# Designing a minibinder for basic blue protein

The target is basic blue protein from Mesangiospermae: MARGRGSAMAVTMLLCMLLHSEMAHAATYTVGGAGGWTFNVSGWPKGKSFRAGDILVFNYSAAAHNVVAVNKVGYNACTAPRGSKVYQTGKDRIKLVKGQNFFICSFTGHCQSGMKIAVTAV

The starting design is this minibinder: MNKRLKKAFQELLQAISESVEKGKIDRREVRRKYRRFVRYLRKNGASRRDIRKLRRYRRRFLRDIKAHKSFEDVIFDIYMKYKDKGGDDDE

Folding the sequences together gives this model.
């Protein structure tokens, strides 16, 4: 019974296909890396390439922060217009839309202290 | 604008938020950042009344972590009052 090398190549090919399948899925980014969603995070997106459908994960204590999806005006002014989508689970998973995506913390003073990000997804 | 006051403001807010995230007040760090914030507030002309108000809210927070939101509000209000009053000779 000669099996071995053919089976090993088939397993290797399957593992490669599984790895490619994982790489084909939407990328997931933890905002702020190990530090999470916190003050002075606005530089975090630099050097990263984002695509529509990618997932941003916001890790934080819901007692200390929230996440508000805003438009460019709200981002620049650190304000959340009426009707803005508010997330406050402490581990929000937010799918990026094509184009500009803006997020702030709306707790008093936090956005002014750099708790904001702007992400462009292609 | 006084860059040192702004940095002290941001760092005090950060120390408060980190304590809330941990569910335990880091009293030494909060006091340290508070003292720096008050120092630069005074250099920008902050009144004794406003400093007493800050101290009152700090004491409430140090006794009860749930008072952090009201402390953050007062920090922001007083920062906004004095952030532009230090004059143009600030280095």
């Amino acid at each position: 019974m000669a099996r071995g090398r053919g089976s090993a190549m088939a397993v290797t090919m399957l593992l490669c296909m599984l790895l490619h399948s994982e790489m084909a899925h939407a990328a997931t980014y933890t905002v702020g890396g190990a530090g999470g969603w916190t003050f002075n995070v606005s530089g975090w997106p630099k050097g990263k390439s984002f695509r529509a459908g990618d997932i941003l994960v916001f890790n934080y204590s819901a007692a200390a922060h929230n996440v508000v999806a805003v438009n460019k005006v709200g981002y620049n002014a650190c304000t959340a217009p009426r009707g803005s989508k508010v997330y406050q689970t402490g581990k929000d998973r937010i799918k990026l839309v094509k184009g500009q995506n803006f997020f702030i913390c709306s707790f008093t003073g936090h956005c002014q202290s750099g708790m904001k990000i702007a992400v462009t997804a292609v | 604008m006084n860059k040192r006051l702004k940095k002290a403001f941001q760092e005090l807010l950060q120390a408060i938020s980190e304590s809330v995230e941990k569910g335990k007040i880091d009293r030494r760090e909060v006091r340290r950042k508070y003292r720096r914030f008050v120092r630069y507030l005074r250099k920008n002309g902050a009144s004794r009344r406003d400093i007493r108000k800050l101290r009152r809210y700090r004491r409430r927070f140090l006794r009860d972590i749930k008072a952090h939101k009201s402390f953050e509000d007062v920090i922001f209000d007083i920062y906004m009052k004095y952030k532009d009053k230090g004059g143009d000779d600030d280095e």

Every structure here is a computed model, and every binding outcome is a prediction drawn from such models rather than a measurement.

## Helix 4 and the target's Thr108 and His110

Would a binder carrying E72Y and D73Q be expected to bind less well than the starting design? No, it is predicted to bind better, and it becomes the running best. The binder's Glu72 only grazes the target's His110, whereas Tyr72 rests against it. Gln73 keeps the hydrogen bond that Asp73 makes to the target's Thr108 and also nestles against that residue. On helix 1, the binder's Ser17 gains a hydrogen bond to the target's His65. The closer fit plausibly helps, though neither mutation can take the credit alone.

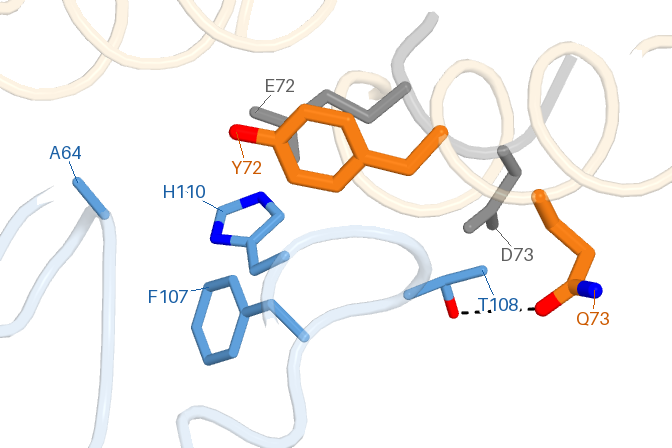
E72Y and D73Q are shown with the target's Ala64, Phe107, Thr108 and His110, with old side chains in gray, new ones in orange and target residues in blue. Here and below, any dashes link polar atoms that lie close in one sampled model; the text goes by what most predictions agree on, which may be fewer bonds.

## Along helix 1

Is the binder predicted to be worse than the running best after V20A? Yes, it binds worse in the model, so valine stays. The binder's Val20 sits against the target's Ala63 and Ala64, while Ala20 merely brushes those residues and Ser61. Alanines offer little reach of their own, so the binder probably has to supply the nonpolar bulk that closes this gap.

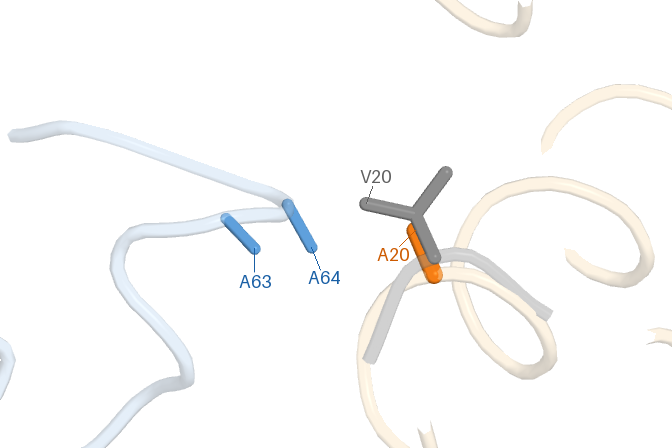
V20A is shown with the target's Ala63 and Ala64.

With F9R, does the modeled binder become less sticky toward the target? Yes, it is predicted to be far less sticky, and the mutation is dropped. The binder's Phe9 only skims the target's Gly109 and Ser113, yet with arginine there the model finds no reliable way to place the binder. So light a contact hardly explains the loss. Perhaps the ring supports the binder's own fold, a job that a charged side chain would do poorly.

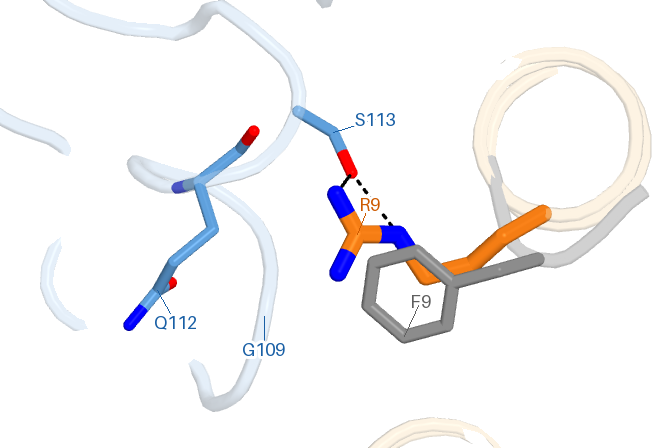
F9R is shown with the target's Gly109, Gln112 and Ser113.

## Beside the target's Phe107

Would the H68F variant, altered on helix 4, be expected to bind less well than the running best? No, it is predicted to bind better, and Phe68 is carried forward. The binder's His68 has only glancing contact with the target's Ala63 and Phe107, but Phe68 settles against Phe107. The binder's Tyr72 also gains a hydrogen bond to the target's His110. A nonpolar aromatic ring is probably a better partner for the target's phenylalanine than the smaller, more polar histidine.

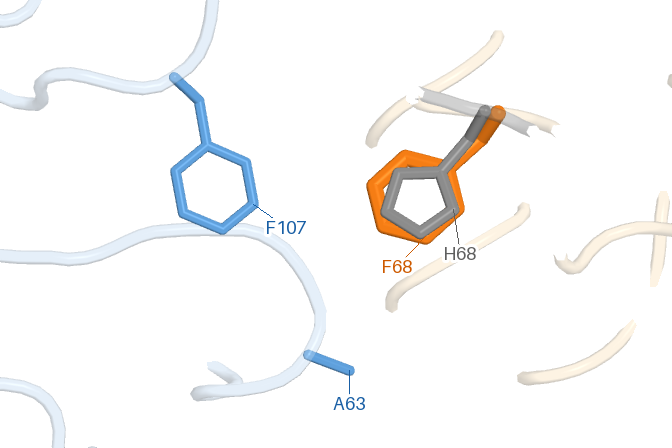
H68F is shown with the target's Ala63 and Phe107.

## Around the target's Ser113 and His65

Is this a worse binder in the model after K6D and Q10E, both on helix 1? Yes, its predicted binding is far worse, and neither is kept. The binder's Lys6 brushes the target's Gln112, and its Gln10 leans on the target's Ser113. The variant has no dependable binding arrangement. Two new negative charges may be poorly accommodated near this uncharged polar edge, but the trial cannot tell us which mutation matters more.

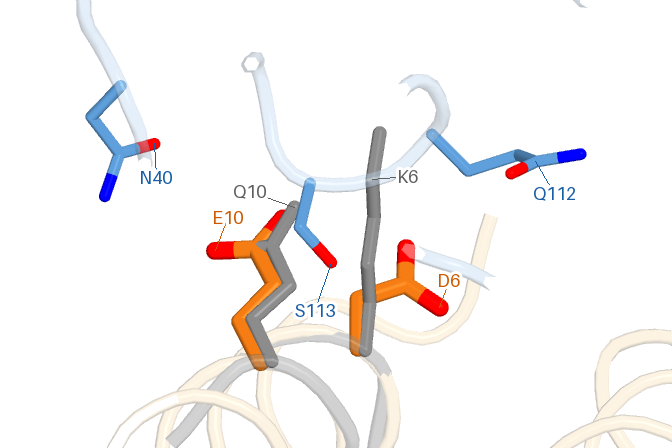
K6D and Q10E, overlaid on the earlier design's pose, are shown with the target's Asn40, Gln112 and Ser113.

With M80Q on helix 4, is the binder expected to become less sticky? No, it is predicted to be about equally sticky, and the running best keeps methionine. Neither side chain holds a lasting contact with the target, which likely explains why trading a greasy residue for a polar one matters so little.

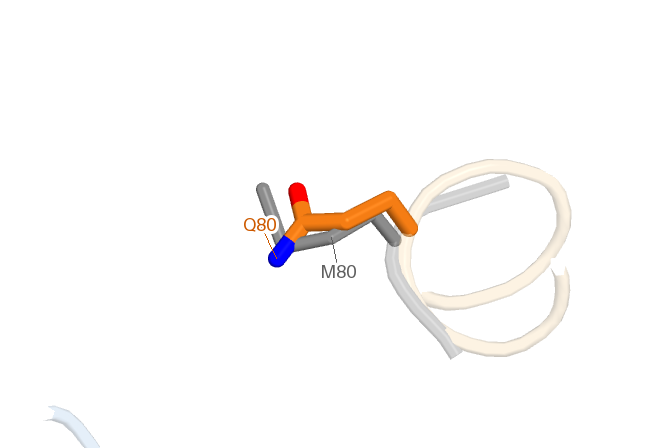
M80Q is shown, with no target residue near enough to draw.

Would the E21W variant be predicted to bind less well than the running best? Yes, far less well, so glutamate stays. On helix 1, the binder's Glu21 lies against the target's Ser61 and Ala64 and forms a hydrogen bond with His65. With tryptophan, the model cannot settle on a complex. The large ring lacks glutamate's hydrogen-bond-accepting oxygens and may also crowd the target's loop.

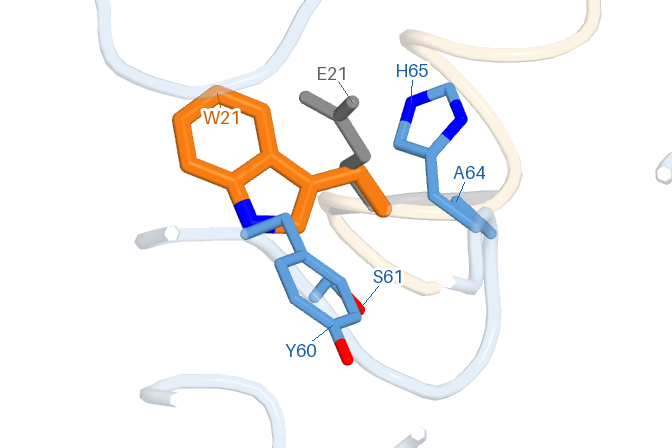
E21W, overlaid on the earlier design's pose, is shown with the target's Tyr60, Ser61, Ala64 and His65.

Does Q10K leave a worse binder than the running best, as modeled? Yes, predicted binding is worse, and glutamine is retained. The binder's Lys10 meets the target's Ser113 just as Gln10 does, but farther along the helix its Ser17 loses the hydrogen bond to the target's His65. The local contacts reveal little. Since the variant containing Glu10 also fares poorly, a neutral amide may suit this spot better than either charge.

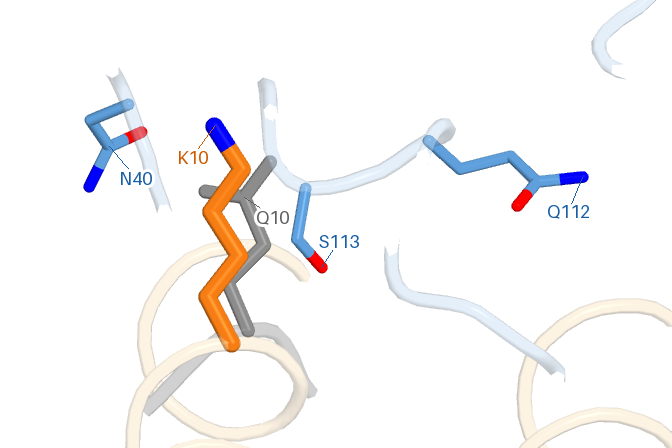
Q10K is shown with the target's Asn40, Gln112 and Ser113.

## Around the target's Phe39, Gly109 and His110

With Q14M, R58L and Y72E together, does the modeled binder become less sticky? No, it is predicted to be stickier, and all three enter the running best. The binder's Met14 takes over Gln14's contact with the target's Phe39, and its flexible, nonpolar side chain should suit an aromatic face. Position 58, on helix 3, stays clear of the target with either residue. The restored Glu72 now both touches the target's His110 and hydrogen-bonds to it, as Tyr72 does, so that contact does not require a ring. The gain comes even though the binder's Ser17 loses its hydrogen bond to the target's His65, and it cannot be assigned to any one mutation.

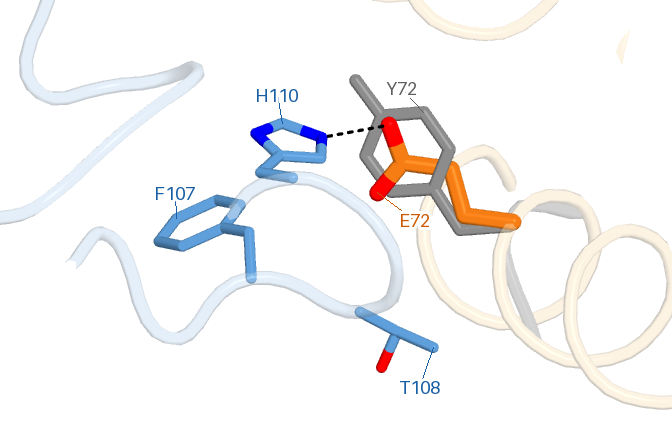
Y72E is shown with the target's Phe107, Thr108 and His110.

Would a variant with L13F and F68L be expected to bind less well than the running best? Yes, the prediction is far worse, and both are discarded. On helix 1, the binder's Leu13 fits against the target's Phe39 and Gly109, and Phe13 extends that contact to His110. The binder's Ser17 even regains its hydrogen bond to the target's His65. However, Leu68 only grazes the target's Ala63, and both it and the binder's Lys69 lose hold of the target's Phe107. That loss, or crowding by the larger residue at position 13, may outweigh the added contacts.

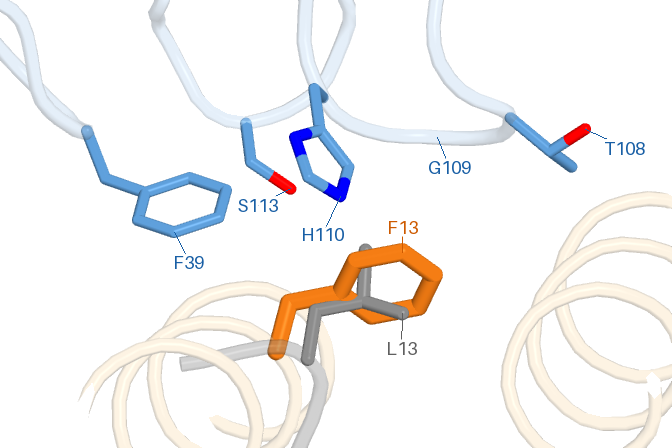
L13F is shown with the target's Phe39, Thr108, Gly109, His110 and Ser113.

Is the binder predicted to be worse after L13H and S17Y? Yes, much worse, and the running best stands. The binder's Leu13 and Ser17, a helical turn apart, both lie against the target's Phe39, with Leu13 also covering Gly109. The variant yields no trustworthy complex. A polar ring in place of leucine and a bulky ring in place of serine could each disturb this close fit.

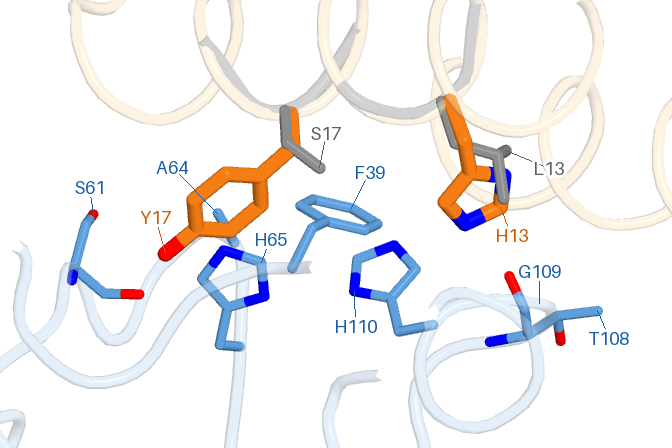
L13H and S17Y, overlaid on the earlier design's pose, are shown with the target's Phe39, Ser61, Ala64, His65, Thr108, Gly109 and His110.

With L13Q and F68V, is the binder expected to become less sticky? Yes, it is less sticky in the model, so neither is adopted. The binder's Gln13 keeps leucine's contact with the target's Phe39 and forms hydrogen bonds to the target's Ser113 and the backbone of Gly109. But Val68 has no stable contact with the target, and the binder's Lys69 again leaves the target's Phe107. The new hydrogen bonds apparently do not repay the lost nonpolar contact, although Gln13 is untested on its own.

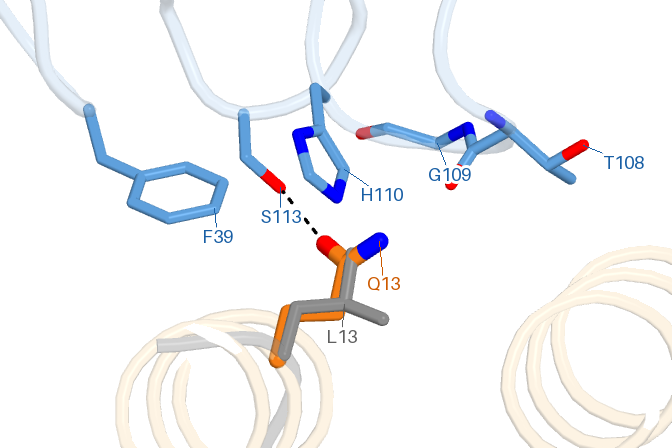
L13Q is shown with the target's Phe39, Thr108, Gly109, His110 and Ser113.

Would the variant with L13F and E72Q bind less well than the running best, according to the model? Yes, far less well, and both are set aside. No convincing placement emerges, leaving in doubt the contacts that the binder's Leu13 makes with the target's Phe39 and Gly109 and that its Glu72 makes with His110. Phe68 is intact this time, which raises the suspicion that Phe13 is itself too bulky. Gln72 could also contribute, though uncharged tyrosine serves at that position earlier.

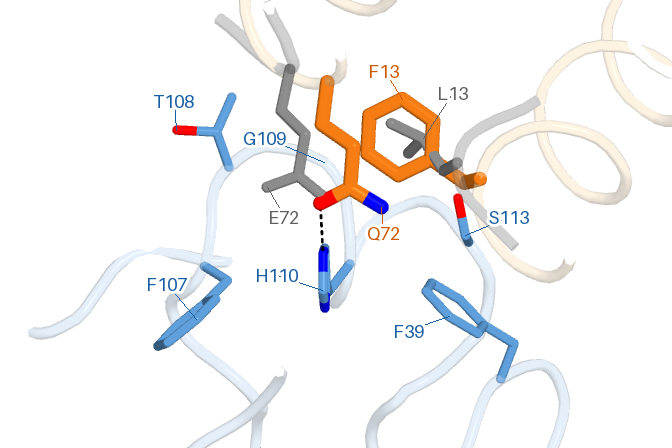
L13F and E72Q are shown with the target's Phe39, Phe107, Thr108, Gly109, His110 and Ser113.

## Helix 1 and the edges of the interface

Is this a worse binder in the model after Q10T and V20S? Yes, its predicted binding is far worse, and neither mutation is kept. The binder's Gln10 reaches the target's Ser113 and its Val20 covers the target's Ala63 and Ala64, but with both shortened the model cannot dock the binder with any certainty. Serine, like alanine before it, probably lacks the nonpolar bulk needed at position 20, and threonine may be too short at position 10.

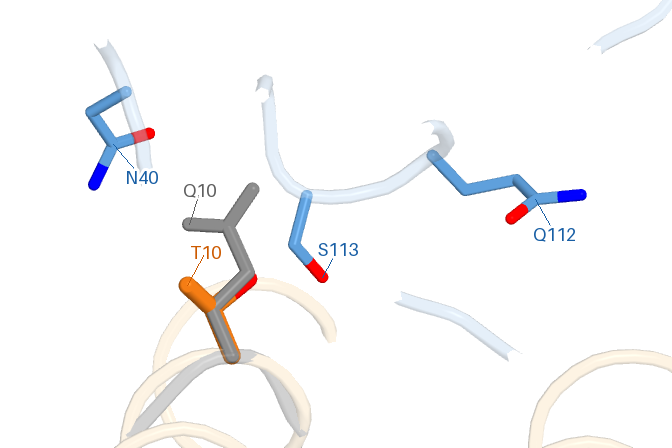
Q10T, overlaid on the earlier design's pose, is shown with the target's Asn40, Gln112 and Ser113.

With F9V and M14F, does the modeled binder become less sticky? Yes, it is predicted to be much less sticky, and the running best is unchanged. Val9 gives up the faint contact that the binder's Phe9 has with the target's Gly109 and Ser113, while Phe14 meets the target's Phe39 as Met14 does. These modest shifts do not account for so large a drop. Together with F9R, the result suggests that the ring at position 9 matters, though a rigid ring at position 14 may also fit poorly.

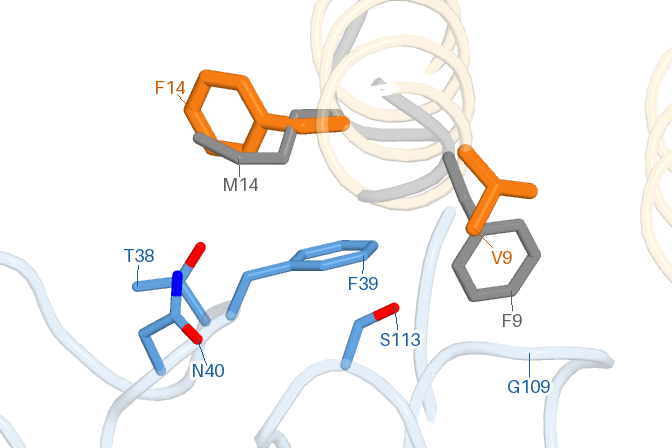
F9V and M14F are shown with the target's Thr38, Phe39, Asn40, Gly109 and Ser113.

Would a variant with E11L on helix 1 and S70K on helix 4 be expected to bind less well than the running best? No, it is predicted to bind better, and both are carried forward. Neither binder position maintains contact with the target before or after, so the contacts do not explain the gain. Leucine and lysine both suit helices and might steady the fold, and the pair also makes the binder more positive.

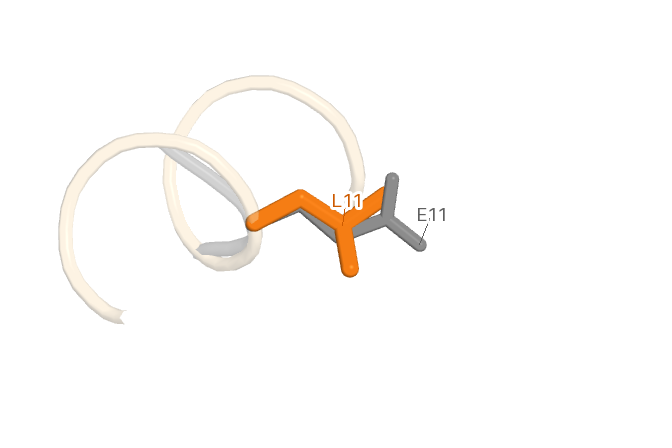
E11L is shown, with no target residue near enough to draw.

## What this target wants from a binder

The best design overall is the one from that last trial: MNKRLKKAFQLLLMAISESVEKGKIDRREVRRKYRRFVRYLRKNGASRRDIRKLRRYLRRFLRDIKAFKKFEQVIFDIYMKYKDKGGDDDE

It differs from the start by E11L, Q14M, R58L, H68F, S70K and D73Q. It is predicted to bind far better than the starting design, and its interface is modeled with confidence.

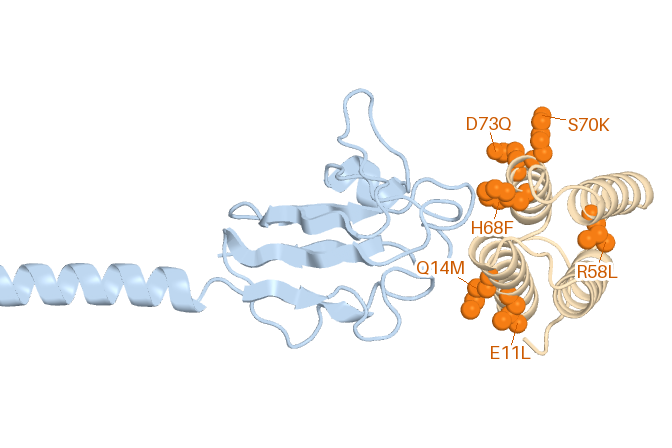
The whole final complex is shown with the target in pale blue, the binder in pale orange and the side chains that differ from the start as orange spheres.

The predictions favor a binder that lays two helices across the target's loops. On helix 1, they favor nonpolar Leu13 and Met14 and small Ser17 around the target's Phe39, with Phe9 and Leu13 against the target's Gly109. Val20 supplies bulk over the target's Ala63 and Ala64. The polar positions are neutral Gln10, beside the target's Ser113, and Glu21, which hydrogen-bonds to the target's His65.

On helix 4, they favor aromatic Phe68 against the target's Phe107, with Lys69 alongside. Glutamate or tyrosine at position 72 can hydrogen-bond to the target's His110, and Gln73 does the same with Thr108. The binder's Phe76 covers the target's Thr108, Gly109 and Gln112, although no trial tests it.

The predictions argue against shrinking the binder's Val20, replacing its Phe9, putting a charge at position 10 or putting tryptophan at position 21. On the evidence of paired mutations only, they also discourage rings at positions 13 and 17 and smaller aliphatic side chains at position 68. Extra hydrogen bonds alone do not ensure better predicted binding, and the favored designs keep a close nonpolar fit to both the target's Phe39 and its Phe107.